Interviewer: An arginine in one of the target's loops has acidic and aromatic binder side chains gathered around it. The target is an HTH LytTR-type domain-containing protein from Bacillales, with this sequence: MIKIVDKKLIIKKKRNIHFIPLGEVLYFEKFNHKTYVHVENKNEISLNMSLKELEIILPSNFKRTHRSFLINKELLEGLIFLNEKSYEAIFPNNKTALVVKDCLSMVMPEGVINHD

The starting design is an 83-residue helical minibinder: MIAEVEALIETYRRIYLEAAALLSELEAGEPDDFYDELFRRRGEPRPPGNEENAPLAAIARRIIFVAYNIWMALLRLLRRLRQ

This is the structural model for those sequences.
Amino acid sequence: MIKIVDKKLIIKKKRNIHFIPLGEVLYFEKFNHKTYVHVENKNEISLNMSLKELEIILPSNFKRTHRSFLINKELLEGLIFLNEKSYEAIFPNNKTALVVKDCLSMVMPEGVINHD
Amino acid sequence: MIAEVEALIETYRRIYLEAAALLSELEAGEPDDFYDELFRRRGEPRPPGNEENAPLAAIARRIIFVAYNIWMALLRLLRRLRQ
């Protein structure tokens, strides 16, 4: 069971319940048919909810930037060129996600213009 | 030891990211909600699927699986070492 209550992501797994402040969530990742939430200074936690479903319930600061990534643009620390179609999205704790070039505008601060 | 772990993290992070980018190219023609939306915004048809990509995609998935698990294990190790 997964819910968002009072700016917290609540994950109930078996006998464990996780209460994760959304401000600590770096990104969600789809890997090997499972979704993982990556949290600042914590191990990732698996979820039974798709990135598409998460996109519907999460606040607007979470942006779908790749088929496998739904990132918190507020915690983004940088964008590094990877190839013609992709950038690395840099987060704290050596965590990295992907941003397709077409999605750069979704995560750029207002006033930072992509000339291409 | 910390520096060595950090170097290994960088190695497996790059392997994972490059393999994931390759896999995205190999699967661009397959049914997918993200790609459907992306190409709709571009106003372009999706690339046709290519069944000849299936063996390469399977190899890329195996590389991604191994590299990702190693990368995540190294991140957990680094966190313990810094406590």
């Amino acid at each position: 069971m997964i819910k968002i209550v009072d700016k917290k992501l609540i994950i109930k797994k078996k006998r464990n319940i996780h209460f994760i402040p959304l401000g600590e969530v770096l990104y969600f990742e789809k890997f090997n048919h499972k979704t993982y939430v990556h949290v600042e200074n914590k191990n990732e936690i698996s979820l039974n909810m798709s990135l598409k479903e998460l996109e519907i319930i999460l606040p607007s600061n979470f942006k779908r930037t790749h088929r496998s990534f739904l990132i918190n643009k507020e915690l983004l620390e940088g964008l590094i060129f990877l190839n013609e179609k992709s950038y690395e999205a840099i987060f704290p704790n050596n965590k990295t996600a992907l941003v397709v070039k077409d999605c750069l505008s979704m995560v750029m601060p207002e006033g930072v213009i992509n000339h291409d | 030891m910390i520096a060595e772990v950090e170097a290994l993290i960088e190695t497996y992070r790059r392997i994972y990211l490059e393999a994931a980018a390759l896999l995205s190219e190999l699967e661009a023609g397959e049914p997918d909600d993200f790609y459907d939306e992306l190409f709709r915004r571009r106003g372009e048809p999706r690339p046709p699927g290519n069944e000849e990509n299936a063996p390469l995609a399977a190899i890329a998935r195996r590389i991604i699986f191994v590299a990702y698990n190693i990368w995540m294990a190294l991140l957990r190790l680094l966190r313990r070492l810094r406590q």

How should we read the comparisons?

Designer: All the structures and binding effects here are computed, and none is measured. Each variant carries mutations in the binder and is compared with the parent, the best design so far, which only an improvement replaces.

Interviewer: What do p.Phe34Asp and p.Arg79Trp do?

Designer: Phe34, in helix 2, nestles among target Arg64, Thr65, His66, Arg67, Val100 and Cys103. Arg79, in helix 3, hydrogen-bonds to target Asn43 and the Lys42 backbone. The pair is predicted to impair binding. The variant's pose is too uncertain to describe contacts, though a carboxylate seems a poor substitute for an enclosed ring.

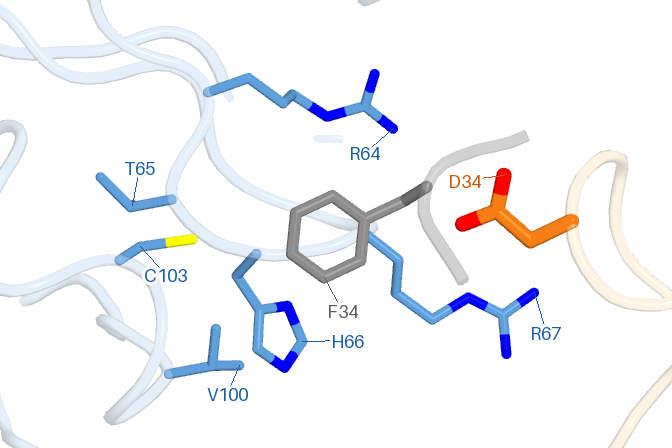
The p.Phe34Asp variant is overlaid on the parent's pose, old side chain gray and new orange, with target residues including Arg64, His66 and Val100 in blue. The close-ups each come from a single predicted structure, whose polar contacts are dashed; some don't hold up in repeat predictions, and the text doesn't count them.

Interviewer: How about p.Asp33Glu with p.Tyr68Arg?

Designer: Asp33, in helix 2, touches target Lys52 and forms a salt bridge with Arg64. Tyr68, in helix 3, hydrogen-bonds to target Glu29 and leans on Phe31. This variant is predicted to improve binding greatly and becomes the parent. Glu33 keeps the same partners, while Arg68 bridges target Glu29 and Glu44 and still meets Phe31. Placing a positive charge between these acids is the likelier explanation, although the mutations come together.

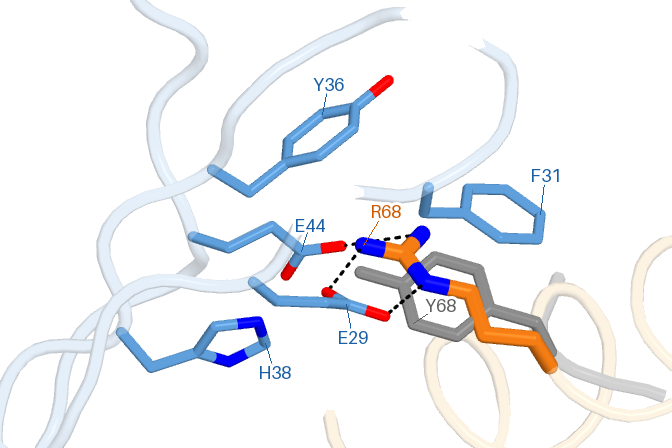
The p.Tyr68Arg site is shown with target Glu29, Phe31 and Glu44.

Interviewer: And p.Ser24Ala with p.Trp71Tyr?

Designer: Ser24, in helix 1, hydrogen-bonds to target His66, and Trp71, in helix 3, rests against target Thr96. Binding is predicted to improve, so both mutations carry forward. Ala24 only grazes the target, but Tyr71 hydrogen-bonds to its backbone at Asn94 and Thr96. Binder Arg13 also trades target Glu88 for the Asn94 backbone. These backbone bonds may outweigh what is lost.

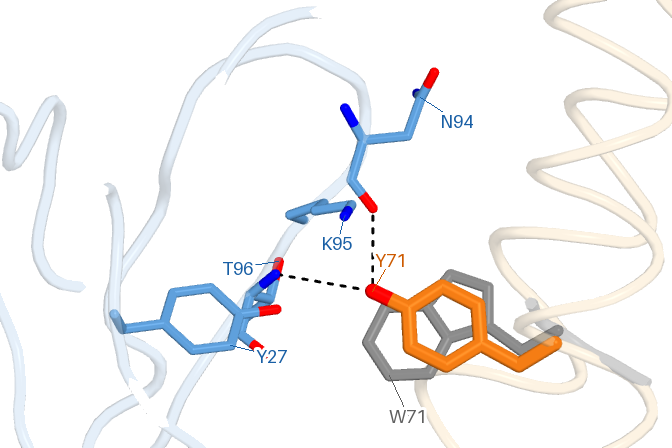
Target Tyr27, Asn94, Lys95 and Thr96 appear around p.Trp71Tyr.

Interviewer: What happens with p.Glu33Asp and p.Gly49Pro?

Designer: Glu33 contacts target Lys52 and Arg64, while Gly49 lies in a loop with no lasting target contact. Together the mutations are predicted to improve binding, and both are kept. The restored Asp33 has the same partners and Pro49 has none, so the contacts explain little. Proline might stiffen the loop.

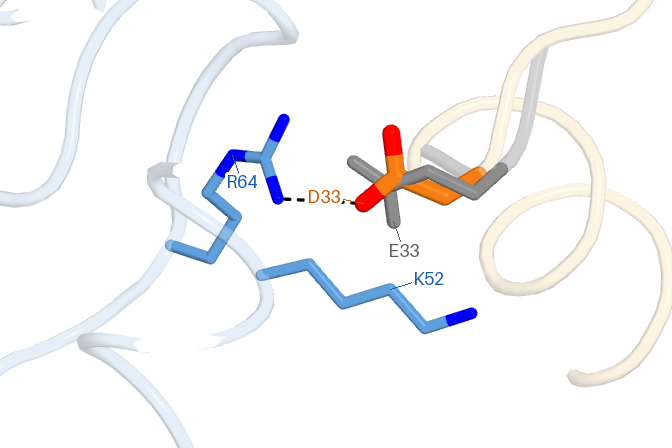
The p.Glu33Asp site is drawn beside target Lys52 and Arg64.

Interviewer: Take p.Leu17Phe and p.Glu25Arg, both in helix 1.

Designer: Leu17 sits against target Phe69, Glu88, Thr96 and Leu98, and Glu25 pairs with target Lys85. This combination is predicted to impair binding. Phe17 keeps those neighbors and adds target Ala97, whereas Arg25 loses contact. Putting a positive charge near a lysine probably costs something, though the larger ring may also fit less well.

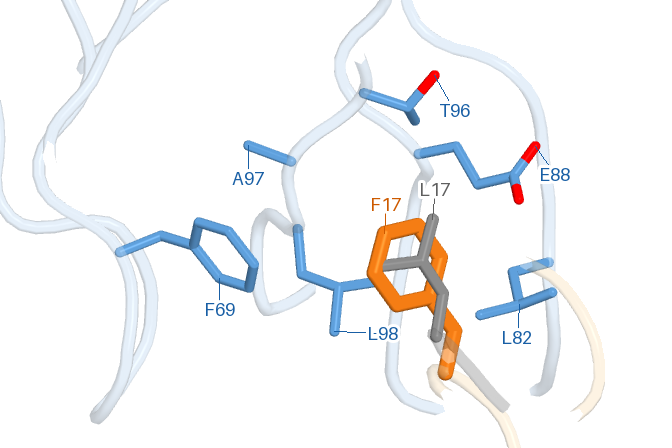
Target Phe69, Glu88, Thr96, Ala97 and Leu98 surround p.Leu17Phe.

Interviewer: What about p.Thr11Ile with p.Ala24Gly?

Designer: Both are in helix 1, where Thr11 has no steady partner and Ala24 touches target Arg67. Predicted binding is essentially unchanged, and the parent stays. Ile11 remains out of contact and Gly24 just brushes that arginine, suggesting that the alanine's methyl group contributes little.

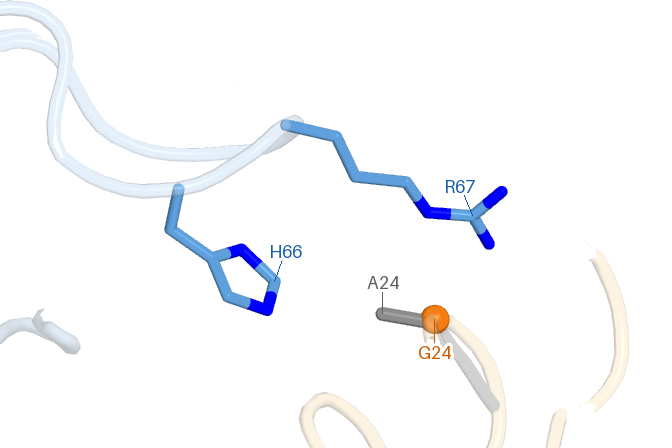
The p.Ala24Gly site appears with target His66 and Arg67.

Interviewer: In helix 3, how do p.Arg76Lys and p.Leu78Met fare?

Designer: Arg76 touches target Asn43 and forms a salt bridge with Glu44, while Leu78 skims target Asn94. The prediction is for about the same binding, so neither is adopted. Lys76 keeps the asparagine contact without the bridge, and Met78 has no steady partner. That bridge seems dispensable, at least while the position stays positive.

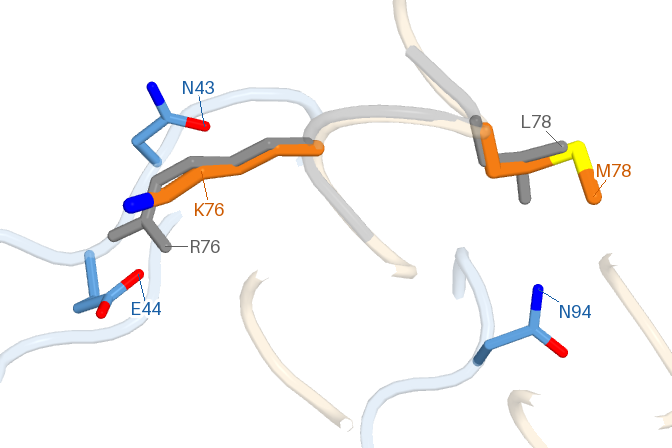
Both p.Arg76Lys and p.Leu78Met are shown with target Asn43, Glu44 and Asn94.

Interviewer: And p.Leu17His with p.Arg76Val?

Designer: Leu17 covers the patch around target Phe69 and Leu98, and Arg76 reaches target Asn43 and Glu44. These mutations are predicted to impair binding severely. His17 hydrogen-bonds to target Glu88 but leaves Phe69, and Val76 hardly reaches the target. A polar ring may suit this partly greasy patch poorly, while valine removes a charge and is less favorable in a helix.

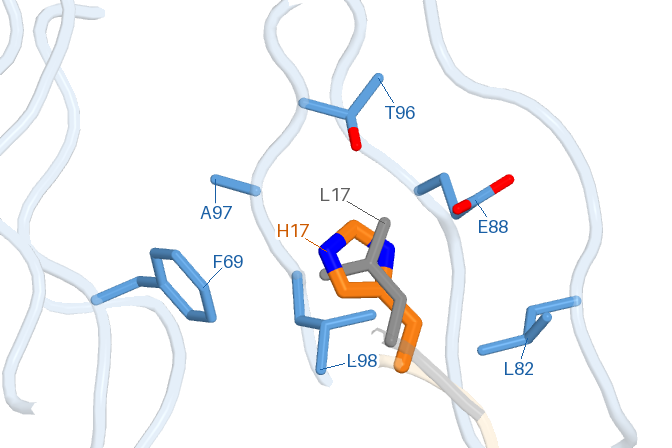
The p.Leu17His site is drawn among target Phe69, Glu88, Thr96 and Leu98.

Interviewer: What follows from p.Arg68Glu and p.Arg76Met?

Designer: Both arginines pair with target Glu44, and Arg68 also engages target Glu29, Phe31 and Tyr36. A large impairment of binding is predicted. The pose shifts, with Glu68 touching target Phe31 and hydrogen-bonding to the Asn32 backbone, and Met76 disengaged. The target's glutamates probably repel the new acid, having lost both arginine partners.

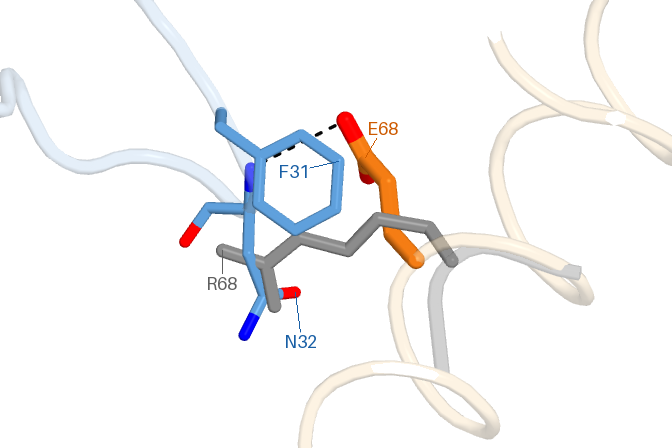
Target Phe31 and Asn32 are shown near p.Arg68Glu, with the parent overlaid on the variant's pose.

Interviewer: Suppose we have p.Ala57Lys with p.Arg68Tyr.

Designer: Ala57, in helix 3, has no stable target contact, while Arg68 spans target Glu29 and Glu44. The variant is predicted to impair binding greatly. Lys57 finds no partner, and Tyr68 hydrogen-bonds to target Glu29 and touches Phe31, but forms no salt bridge. This supports a need for positive charge at 68, although an indirect effect of Lys57 remains possible.

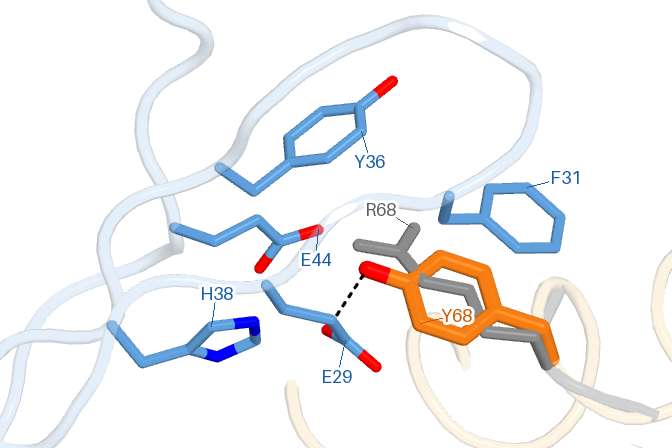
Target Glu29, Phe31, Tyr36 and Glu44 frame p.Arg68Tyr.

Interviewer: How do p.Leu23Ile and p.Phe34Val compare with the parent?

Designer: Leu23, in helix 1, grazes target Arg67, and Phe34 extends from the target's Arg64 to Arg67 stretch across to Val100 and Cys103. Binding is predicted to be much impaired. Ile23 stays peripheral, while Val34 loses target Thr65, Val100 and Cys103. Valine is hydrophobic but is probably too small to fill the pocket.

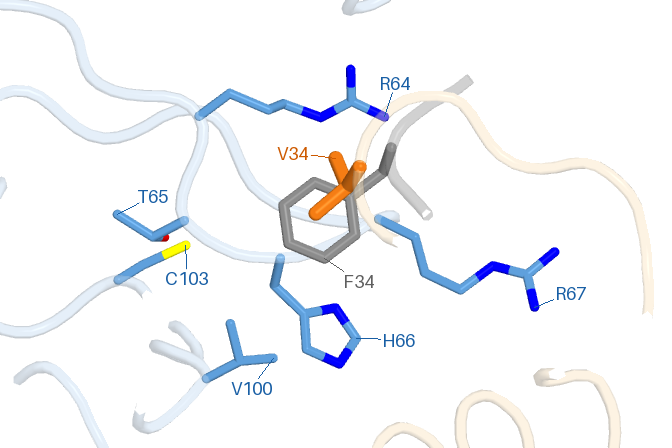
The p.Phe34Val site appears with target Arg64 through Arg67, Val100 and Cys103.

Interviewer: What of p.Glu10Lys and p.Asn53Tyr?

Designer: Neither Glu10, in helix 1, nor Asn53, in helix 3, consistently meets the target. The mutations leave predicted binding much as it is and are not retained. The new side chains also lack partners, which may be why a charge reversal and an added ring are tolerated.

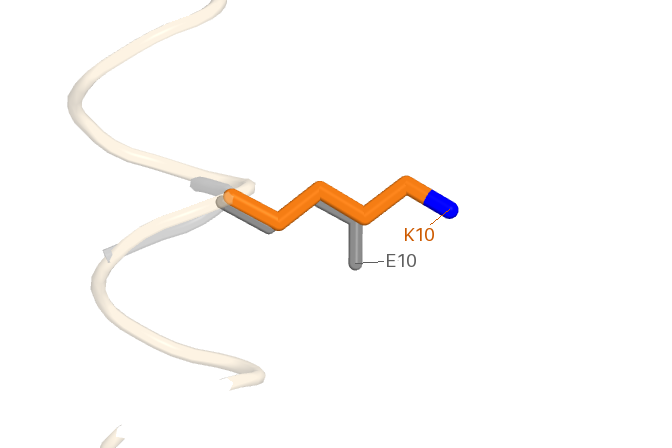
The p.Glu10Lys site is shown with no target residue near enough to draw.

Interviewer: And p.Glu27Gln with p.Asp32Pro?

Designer: Glu27, in helix 1, forms a salt bridge with target Arg67, the loop arginine, which Asp32 also touches from a binder loop. Replacing both is predicted to impair binding sharply. Neither Gln27 nor Pro32 holds a target contact. The arginine likely favors acidic neighbors, though proline could also distort the binder's loop.

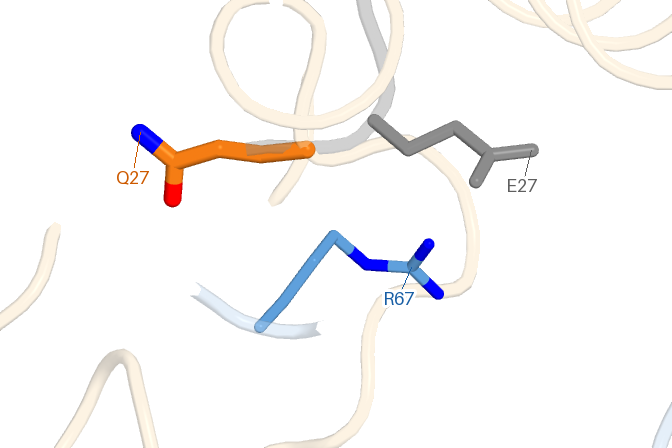
Target Arg67 is drawn beside p.Glu27Gln.

Interviewer: What do p.Glu25Gln and p.Arg41Lys change?

Designer: Glu25 pairs with target Lys85, and Arg41, in helix 2, lightly brushes target Cys103 and Met106. The pair is predicted to impair binding. Gln25 still touches the lysine but loses the salt bridge, and Lys41 makes no regular contact. As with the Arg25 variant, losing the negative charge is a plausible cause, though neither variant isolates it.

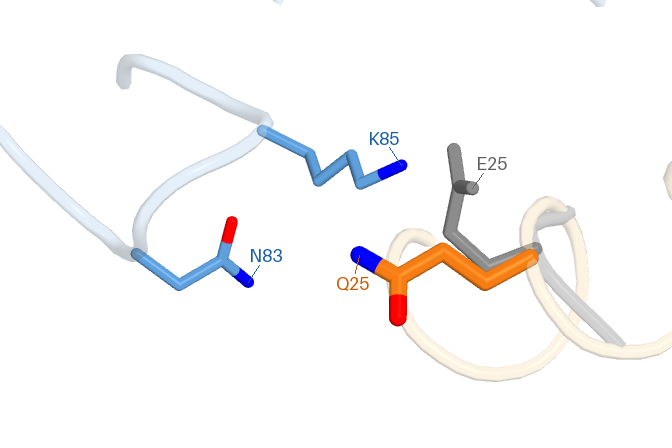
The p.Glu25Gln site is shown with target Asn83 and Lys85.

Interviewer: Consider p.Arg13Asp and p.Ala20Gln, in helix 1.

Designer: Arg13 hydrogen-bonds to the target's Asn94 backbone and lies against Thr96, while Ala20 scarcely meets target His66 and Leu98. Here the predicted impairment is large. Asp13 hydrogen-bonds to target Thr96 instead, binder Leu17 loses that threonine, and Gln20 makes only glancing contacts. A short acid may be unwelcome near target Glu88, or glutamine may crowd the interface.

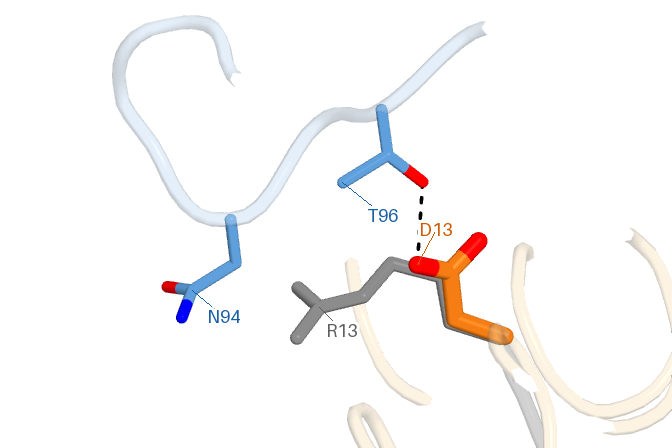
Target Asn94 and Thr96 appear next to p.Arg13Asp.

Interviewer: How about p.Glu27Met with p.Arg68Met?

Designer: Glu27 pairs with target Arg67, and Arg68 with target Glu29 and Glu44. The methionines are predicted to impair binding heavily. Met27 loses contact, while Met68 rests on target Glu29 and Phe31 without any charge pairing. Long nonpolar side chains apparently cannot replace these salt bridges, though the cost cannot be divided between the positions.

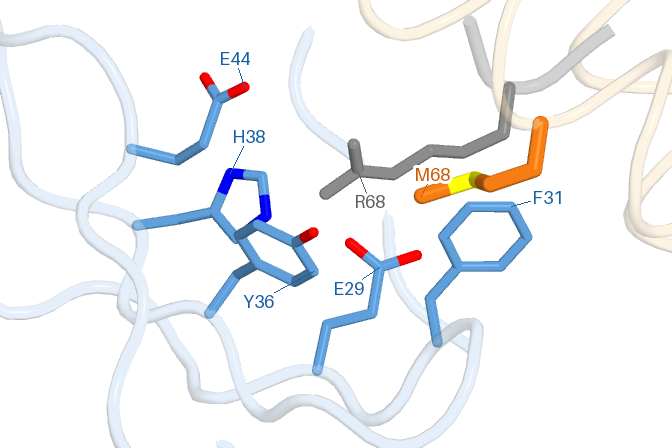
The p.Arg68Met site is drawn with target Glu29, Phe31 and Glu44.

Interviewer: What happens with p.Arg41Thr and p.Tyr71Arg?

Designer: Arg41 only skirts target Cys103 and Met106, whereas Tyr71 bonds to the target backbone at Asn94 and Thr96. This variant is predicted to impair binding greatly. Thr41 has no partner, and Arg71 keeps only the bond to target Asn94. Binder Arg13 also leaves that stretch for target Glu88, perhaps because the new arginine repels it.

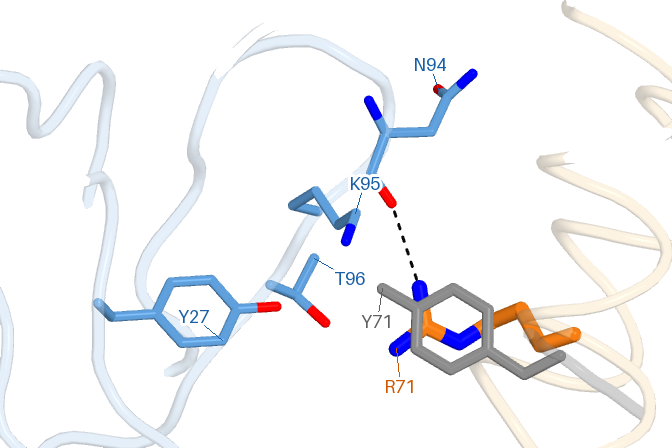
Target Tyr27, Asn94, Lys95 and Thr96 are shown around p.Tyr71Arg.

Interviewer: Which design comes out best overall?

Designer: The one carrying p.Ser24Ala, p.Gly49Pro, p.Tyr68Arg and p.Trp71Tyr, with position 33 back at aspartate. That set is predicted to improve binding greatly over the start, and the modelled interface is confident.

Its sequence is: MIAEVEALIETYRRIYLEAAALLAELEAGEPDDFYDELFRRRGEPRPPPNEENAPLAAIARRIIFVARNIYMALLRLLRRLRQ

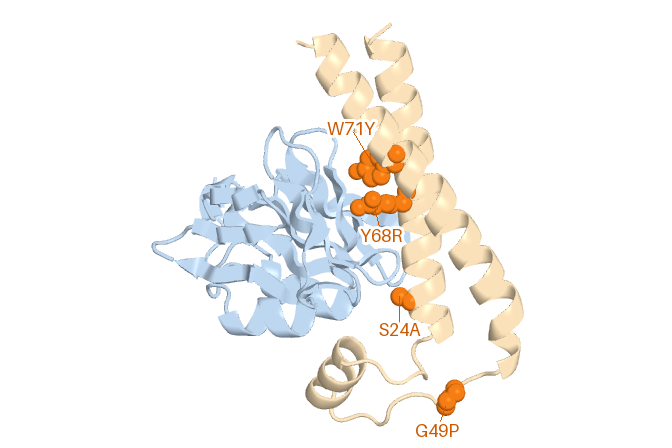
The whole complex shows the target in pale blue and the binder in pale orange, with side chains that differ from the start as orange spheres.

Interviewer: So what does this target want from a binder?

Designer: The predictions favor an arginine at binder position 68, reaching target Glu29 and Glu44 while lying against Phe31. They favor a large hydrophobic ring at 34 to fill the pocket by target Val100 and Cys103, and leucine at 17 against target Phe69 and Leu98. Binder Tyr71 and Arg13 supply hydrogen bonds to the target backbone around Asn94, and acids at 25, 27 and 33 complement target Lys85, Arg67 and Arg64 respectively.

They disfavor a neutral or acidic residue at 68, a small one at 34, and removing the acids that face the target's basic residues. Histidine at 17, aspartate at 13 and arginine at 71 also look unpromising, while positions 10, 11, 53 and 78 appear tolerant. Because the mutations come in pairs, each single-position preference is an inference.